# Side-chain swaps in a minibinder against the thioester hydrolase YbgC

Target, acyl-CoA thioester hydrolase YbgC from Sphingomonadales: METGRADQPADQPTGGRFVGAEHRLPIRVYFEDTDLSGIVYHANYLRFMERARSDMLRLAGVDQRTAHEAGEGAYAVASLAIRYRAPAKLDDALVVITRVTEVRAASVSIHQRVMRGALVLADADVVAALVSPSGRPRRQPRDWIDRFAALVENGVTRP

Starting minibinder, 65 residues: GAKVIFRIDEEKGTINIKISFPDGFIVYEHITLGVDWADMLNAEQVKEVAQLIVDYFIELHRELQ

Modelled complex:
Amino acid sequence: METGRADQPADQPTGGRFVGAEHRLPIRVYFEDTDLSGIVYHANYLRFMERARSDMLRLAGVDQRTAHEAGEGAYAVASLAIRYRAPAKLDDALVVITRVTEVRAASVSIHQRVMRGALVLADADVVAALVSPSGRPRRQPRDWIDRFAALVENGVTRP
Amino acid sequence: GAKVIFRIDEEKGTINIKISFPDGFIVYEHITLGVDWADMLNAEQVKEVAQLIVDYFIELHRELQ
């Protein structure tokens, strides 16, 4: 099925896609992502994961920009558990796999893996809370909760 | 500014971090370094990794302002 045949398909940014309940975002490691030893800086895994979460929300119809510009809230990471298993290197072709594991009134729990082929380079459990500009928790809109809940029903709970 | 507490457990290869912001927001981080990474990094480099991750979350929080 061809979905990228708009007026300028070659000029569209590379985005992710859903395969079932899993969002997949391809990332190429460029020189700027690596330290002098040639491996990806630890913090850049978080940047890859953040980009993947942002793209997942966009595809799921969670309009963060409109909500933020209206002063209604933005997601902030409230907790992160990350395991660095093996290094990524310059020119590696990676995929960030993201799935929603749980939905609460003011937060969403997300599991992410950075993959090179079948090898998991890093994985993380993230709790993202919807917060006001003052940093106080905000209840997620009902339609956002419903969208996340649909993703949870098709996901495999992390062991 | 933000108040940061971290503890490194060399036996487990873990780093636990709590970042407390003046507005009351708190970020909890748990970092596990696998054997390949632990063999590659000395104690100073582990602290640098922890600090880079702290700086990342501080930057994200300022973007919410």

The site combines a stretch of target strand, A74 to Y84, with a helical face bearing H42, A43, L46, R47 and E50. Target residues R85 to P87 form a loop at one end, and V131 lies at the other. The binder pairs its third strand with the target strand, sets its first helix by the loop and lays its second along the helical face.

All structures and changes in binding described here are computational predictions, not experimental observations. Each design is built from and compared with the reference, the best design so far, initially the starting sequence. Swaps always refer to binder residues.

## Design 1: F25S

What does serine do in place of a ring on strand 3?

Result: F25S scores far below the reference and is dropped. Binder F25 rests against target A76, V77, A78 and V131, a nonpolar patch that small, polar serine probably cannot cover. The variant cannot be placed reliably, so its contacts are unknown.

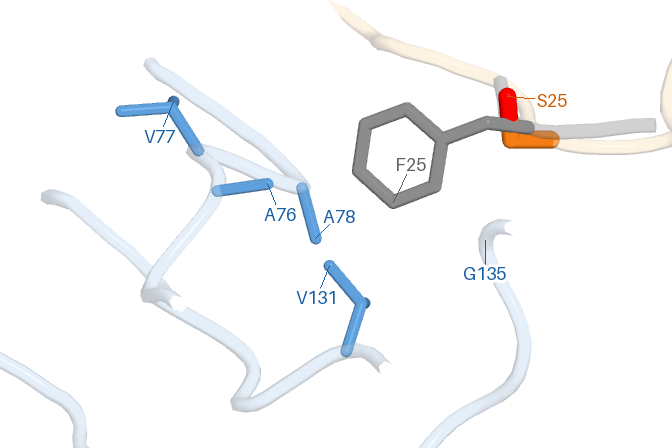
F25S by target A76, V77, A78 and V131, with the old side chain gray, the new one orange and target residues blue. Here and below, any dashes link polar atoms that lie close in one sampled model; the text goes by what most predictions agree on, which may be fewer bonds.

## Design 2: I53H

How does a polar ring fare on helix 2?

Result: I53H scores far above the reference and replaces it. Histidine keeps isoleucine's contacts with target L46 and Y84 and adds a hydrogen bond to Y84, which may contribute to the gain. Some contacts lapse elsewhere, including binder E59's salt bridge to target R47.

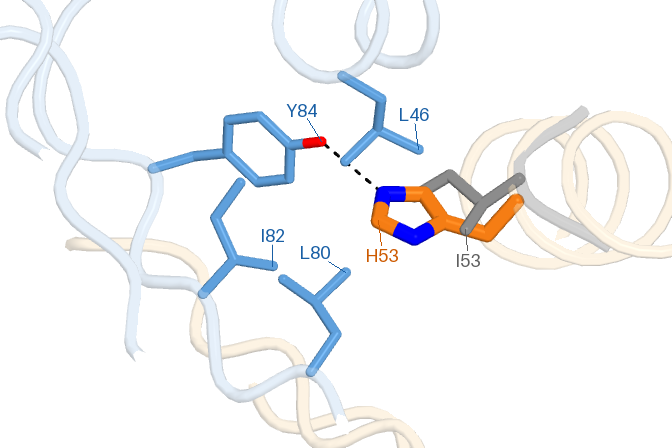
I53H with target L46, L80, I82 and Y84.

## Design 3: E29V + L60E

What if strand 3 loses an acid and helix 2 gains one?

Result: E29V + L60E scores above the reference, and both swaps carry forward. Position 29 only grazes target L80, before and after. Binder E60 gains a hydrogen bond to the backbone of target V77, though it brings like charge near target E50, which leucine brushed. That bond or valine's preference for strands could explain the gain.

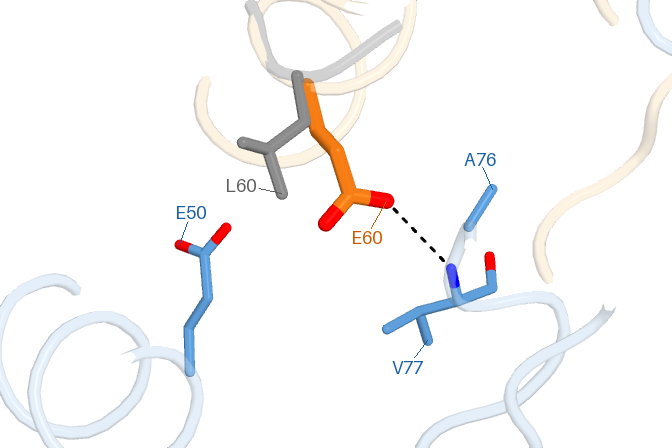
L60E near target E50, A76 and V77.

## Design 4: H30V + F57V

What follows from placing valine on both strand 3 and helix 2?

Result: H30V + F57V scores below the reference and is set aside. V30 preserves the backbone bonds to target L80 and I82, but V57 loses phenylalanine's contacts with target V77 and L80. The missing nonpolar packing is the likelier cause, although neither swap is tested alone.

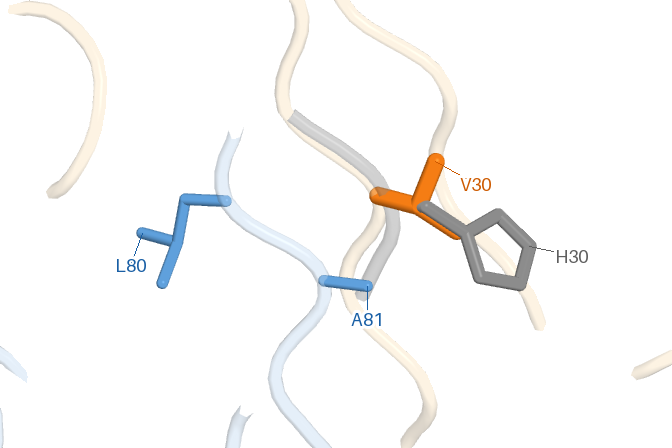
H30V beside target L80 and A81.

## Design 5: M40R + V49I

Do a charge on helix 1 and extra bulk on helix 2 matter?

Result: M40R + V49I scores level with the reference, which stays. Position 40 trades a glancing contact with target I39 for one with P87. Isoleucine at 49 meets target H42 as valine does, finding no new partner.

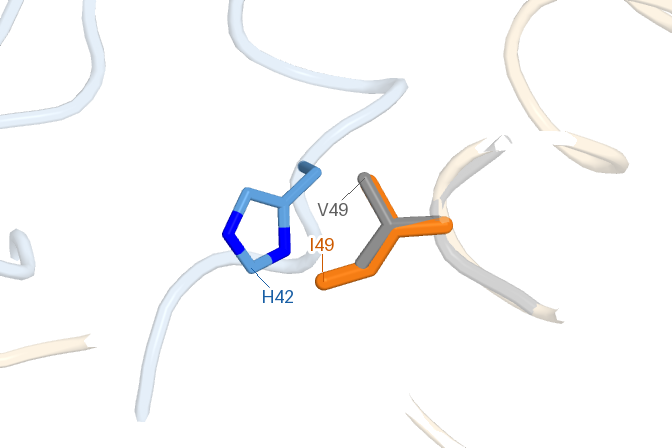
V49I next to target H42.

## Design 6: V29W

How does a much larger side chain do at position 29?

Result: With V29W, the design scores far below the reference and is discarded. Valine skims target L80, whereas tryptophan presses against both L46 and L80. Binder Y56 loses its hydrogen bond to the backbone of target L46, but that also happens in designs that hold level. Crowding is plausible, though the contacts do not establish it.

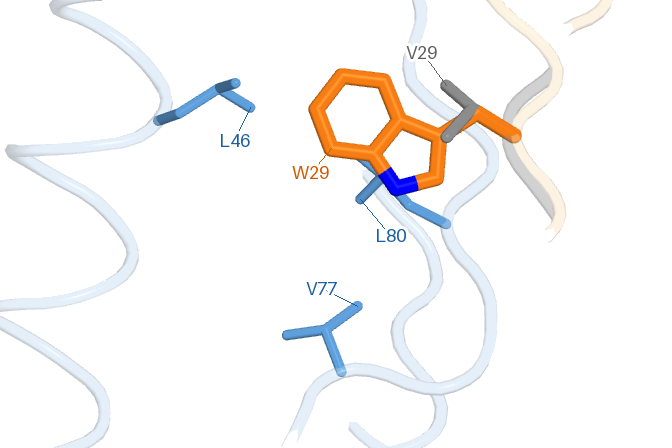
V29W among target L46, V77 and L80.

## Design 7: W37V + H53L

What if a ring on each helix becomes aliphatic?

Result: W37V + H53L scores about the same as the reference and is not kept. V37 retains target Y84, R85 and A86 but gives up I39, H42 and P87. L53 loses the hydrogen bond to target Y84 and lies against H42, A43 and L46, so new packing may offset the losses.

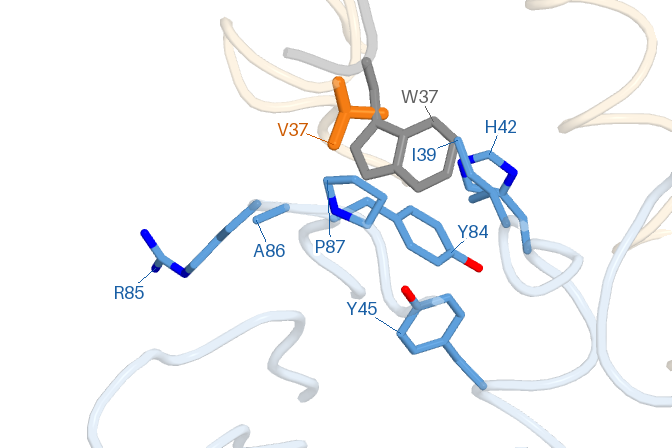
W37V with target I39, H42 and Y84 through P87.

## Design 8: W37Y + E60K

How do a smaller ring and a reversed charge combine?

Result: W37Y + E60K leaves the score essentially unchanged, and the reference stands. Tyrosine keeps most of tryptophan's contacts, losing target I39. Lysine forms a salt bridge with target E50 but gives up the backbone bond to V77, possibly an even trade.

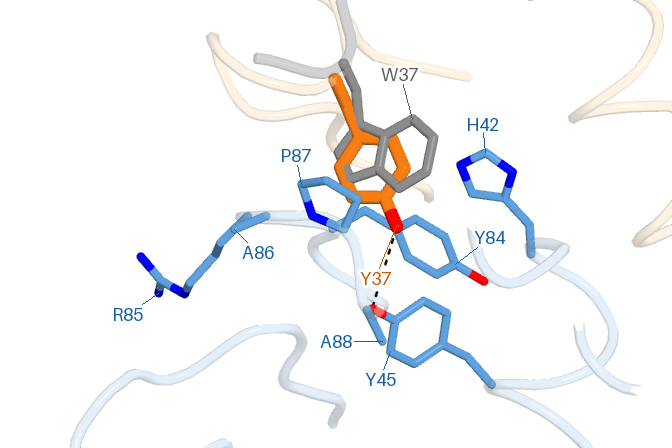
W37Y beside target H42, Y45, Y84 and P87.

## Design 9: V27M + L33Y

What do larger side chains do along strand 3?

Result: V27M + L33Y scores below the reference, so neither is retained. Methionine firms up a faint contact with target V77 and A78. Tyrosine only brushes target H42 and Y84, where leucine sat snugly against Y84. That loosening may be the cost, but the effects cannot be separated.

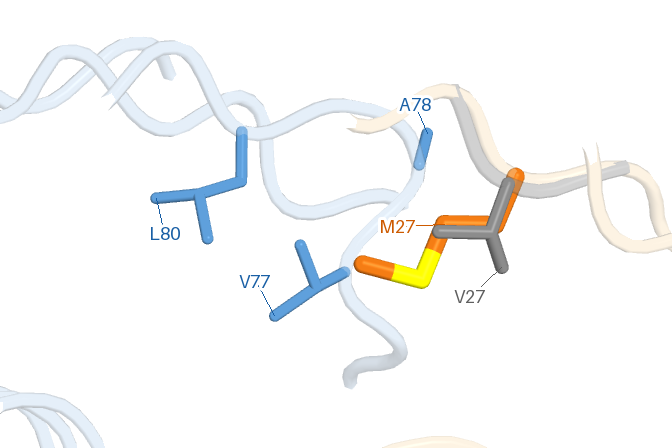
V27M by target V77, A78 and L80.

## Design 10: W37F

Does ring size matter at position 37 on helix 1?

Result: W37F scores on a par with the reference, which remains. Phenylalanine misses target I39 but still reaches H42 and Y84 through P87, suggesting that a smaller ring covers enough of this surface.

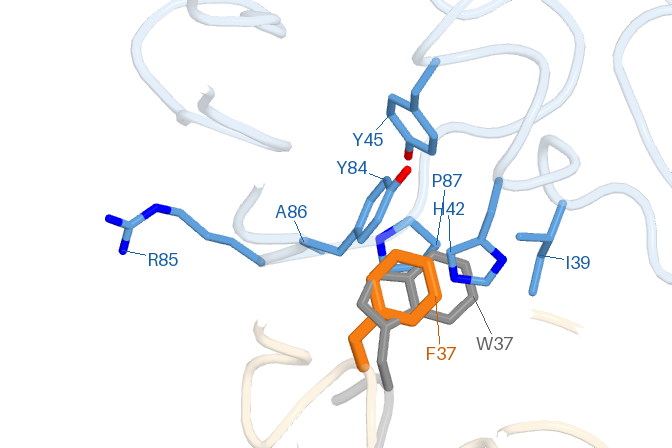
W37F with target I39, H42, Y84 and P87.

## Design 11: H30W + L64W

What comes of adding tryptophans to strand 3 and the end of helix 2?

Result: H30W + L64W scores much like the reference and is not adopted. W30 keeps the backbone pairing and touches target S79 as well as A81. W64 extends from target A76 to V131 and G135. The wider contact brings no predicted benefit.

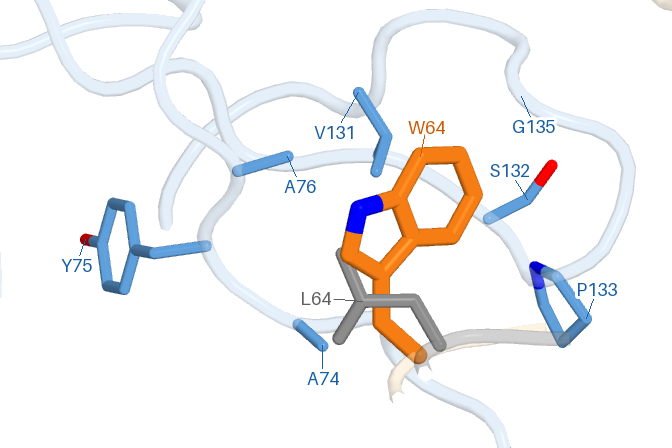
L64W near target A76, V131 and G135.

## Design 12: L52F

How does a ring on helix 2 suit the surface around target A43?

Result: L52F scores even with the reference, so leucine stays. Leucine hardly reaches target A43, while phenylalanine leans on Y41, A43 and L46. Binder Y56 loses its bond to the target L46 backbone. The contacts leave it unclear why the added packing earns nothing.

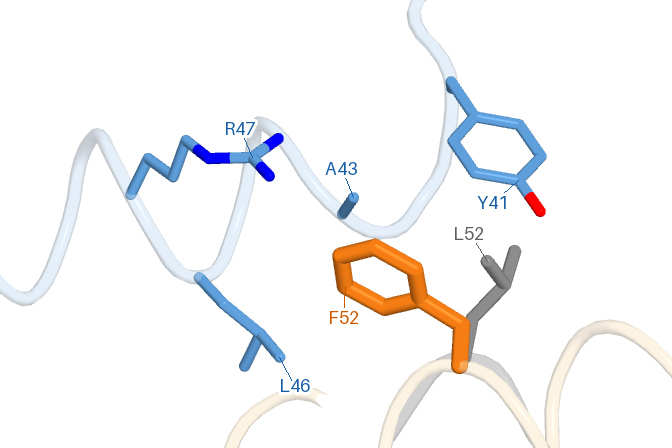
L52F beside target Y41, A43 and L46.

## Design 13: I31V + E60K

What if lysine at 60 accompanies a shorter strand residue?

Result: For I31V + E60K the score is about the same, and the reference holds. Valine still meets target I82 and Y84, so isoleucine's extra carbon seems dispensable. K60 again exchanges the bond to target V77 for a salt bridge with E50.

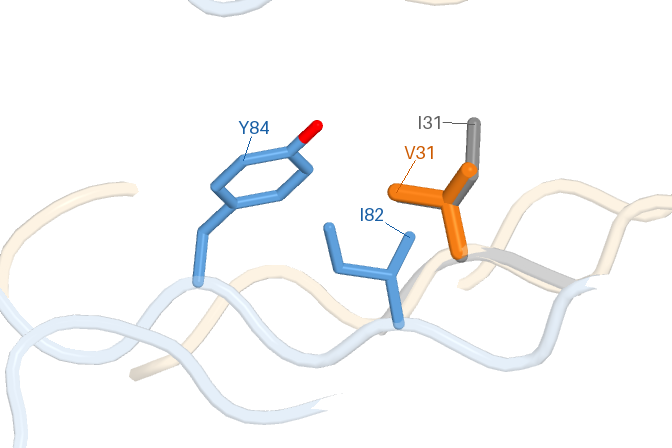
I31V against target I82 and Y84.

## Design 14: D36E + L52F

How does a longer acid on helix 1 pair with phenylalanine at 52?

Result: D36E + L52F scores level with the reference and goes no further. Aspartate skims target R85 and A86, whereas glutamate settles against A86 and P87. F52 contacts target Y41 and A43, again without a predicted gain.

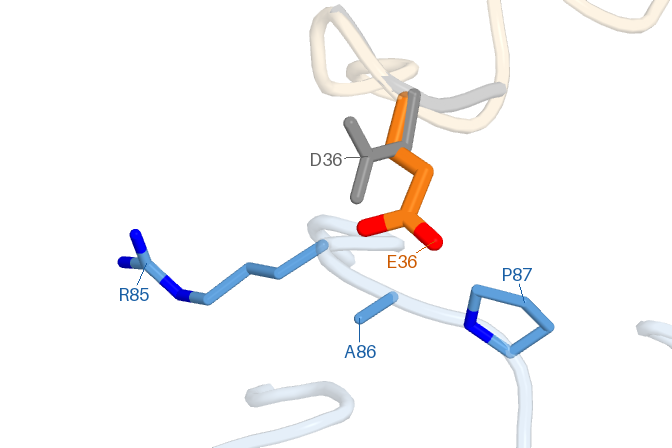
D36E by target R85, A86 and P87.

## Design 15: D36V + L52Q

What if position 36 turns nonpolar and position 52 polar?

Result: D36V + L52Q scores above the reference and takes its place. V36 remains peripheral, grazing target R85 and P87. Q52 replaces leucine's faint contact with hydrogen bonds to the backbone of target H42 and A43. An amide suits exposed backbone groups and may explain the gain, though neither swap is isolated.

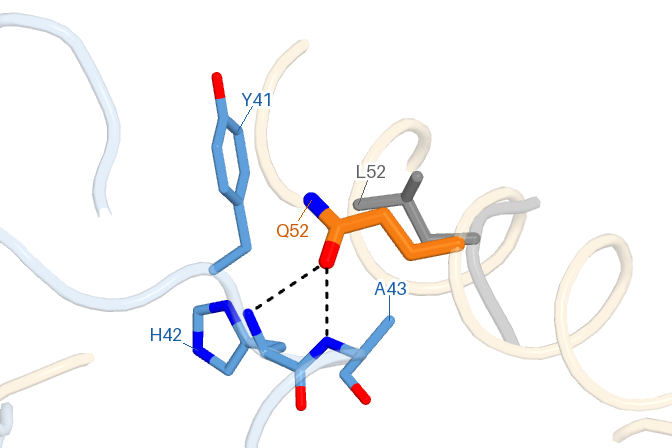
L52Q with target Y41, H42 and A43.

## Design 16: V36W

Does bulk at position 36 make a difference?

Result: V36W scores about level, leaving the reference as it is. Tryptophan rests on target P87, which valine only brushes. Extra contact at this edge of the site appears to count for little.

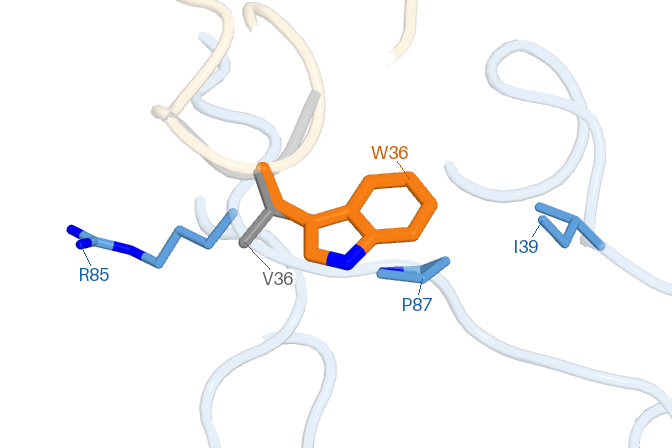
V36W near target I39, R85 and P87.

## Design 17: F25W + H53L

What happens with a larger ring at 25 and leucine at 53?

Result: F25W + H53L roughly matches the reference and is not carried forward. W25 covers target A76, A78 and V131 and hydrogen-bonds to the V77 backbone. L53 contacts target H42 and L46 but loses Y84. The swaps may each be neutral or may cancel out.

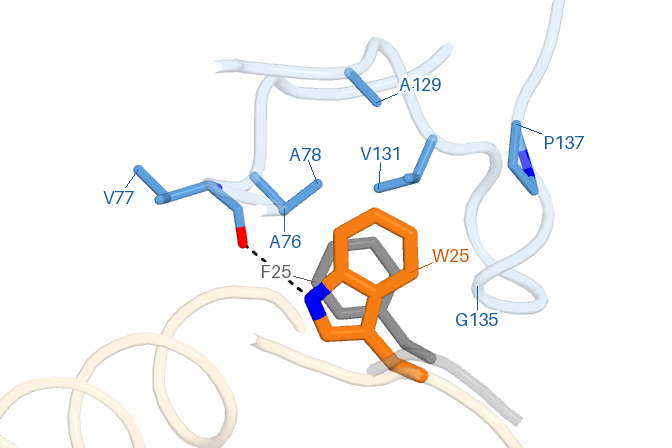
F25W among target A76, V77, A78 and V131.

## Design 18: D23T

What is the effect of removing a charge from a binder loop?

Result: D23T makes no clear difference to the score, and the reference is retained. Aspartate lightly touches target S134 and G135, and threonine just S134, so the position probably contributes little.

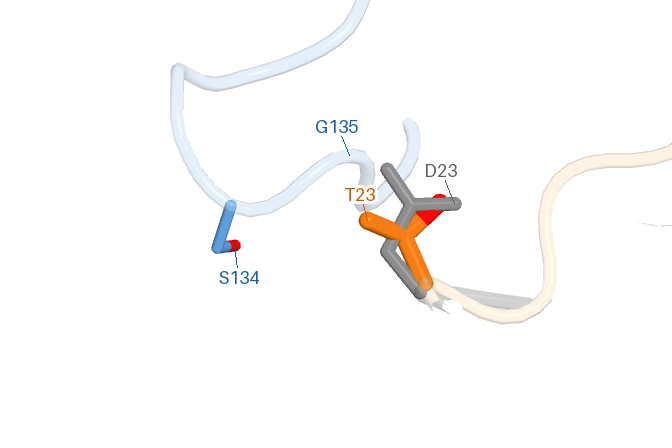
D23T beside target S134 and G135.

## Design 19: Y28R + T32V

How does the paired strand respond to new side chains at 28 and 32?

Result: Y28R + T32V scores on a par with the reference, which stays. R28 keeps the backbone bonds to target A78 and L80. V32 keeps those to target I82 and Y84, along with the R83 contact. Pairing uses main-chain atoms, which likely explains the tolerance.

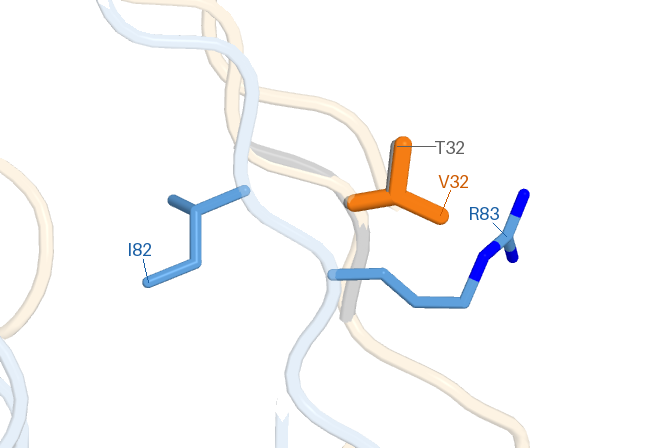
T32V next to target I82 and R83.

## The best design

Design 15 ranks highest, carrying E29V + D36V + L52Q + I53H + L60E. It scores far above the start, and its interface is predicted with confidence.

Final sequence: GAKVIFRIDEEKGTINIKISFPDGFIVYVHITLGVVWADMLNAEQVKEVAQQHVDYFIEEHRELQ

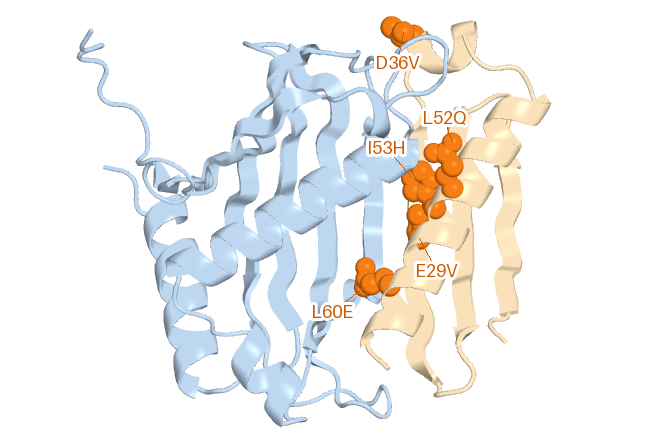
The final complex, with the target pale blue, the binder pale orange and side chains that differ from the start as orange spheres.

## What this target wants from a binder

The predictions favor a strand whose backbone, at binder positions 28, 30, 32 and 34, pairs with target A78, L80, I82 and Y84. Side chains at 28, 30 and 32 have some freedom. Nonpolar packing flanks the pairing: an aromatic ring at binder 25 covers target A76 to A78 and V131, binder F57 meets target V77 and L80, and aliphatic residues at binder 31 and 33 meet target Y84. Binder 37 accepts several kinds of ring against the target loop.

On helix 2, the predictions favor histidine over isoleucine at 53, although leucine holds level in paired swaps, so the bond to target Y84 may not be essential. Binder Q52 and E60 both reach target backbone, and each arrives in an improving pair. Lysine also appears acceptable at 60. Binder Y56 contacts target L46, R47 and E50 but is never varied.

The predictions argue most strongly against serine at binder 25 and tryptophan at 29, and also against H30V + F57V and V27M + L33Y. Added bulk at binder 36, 52 or 64 widens contact without improving predicted binding.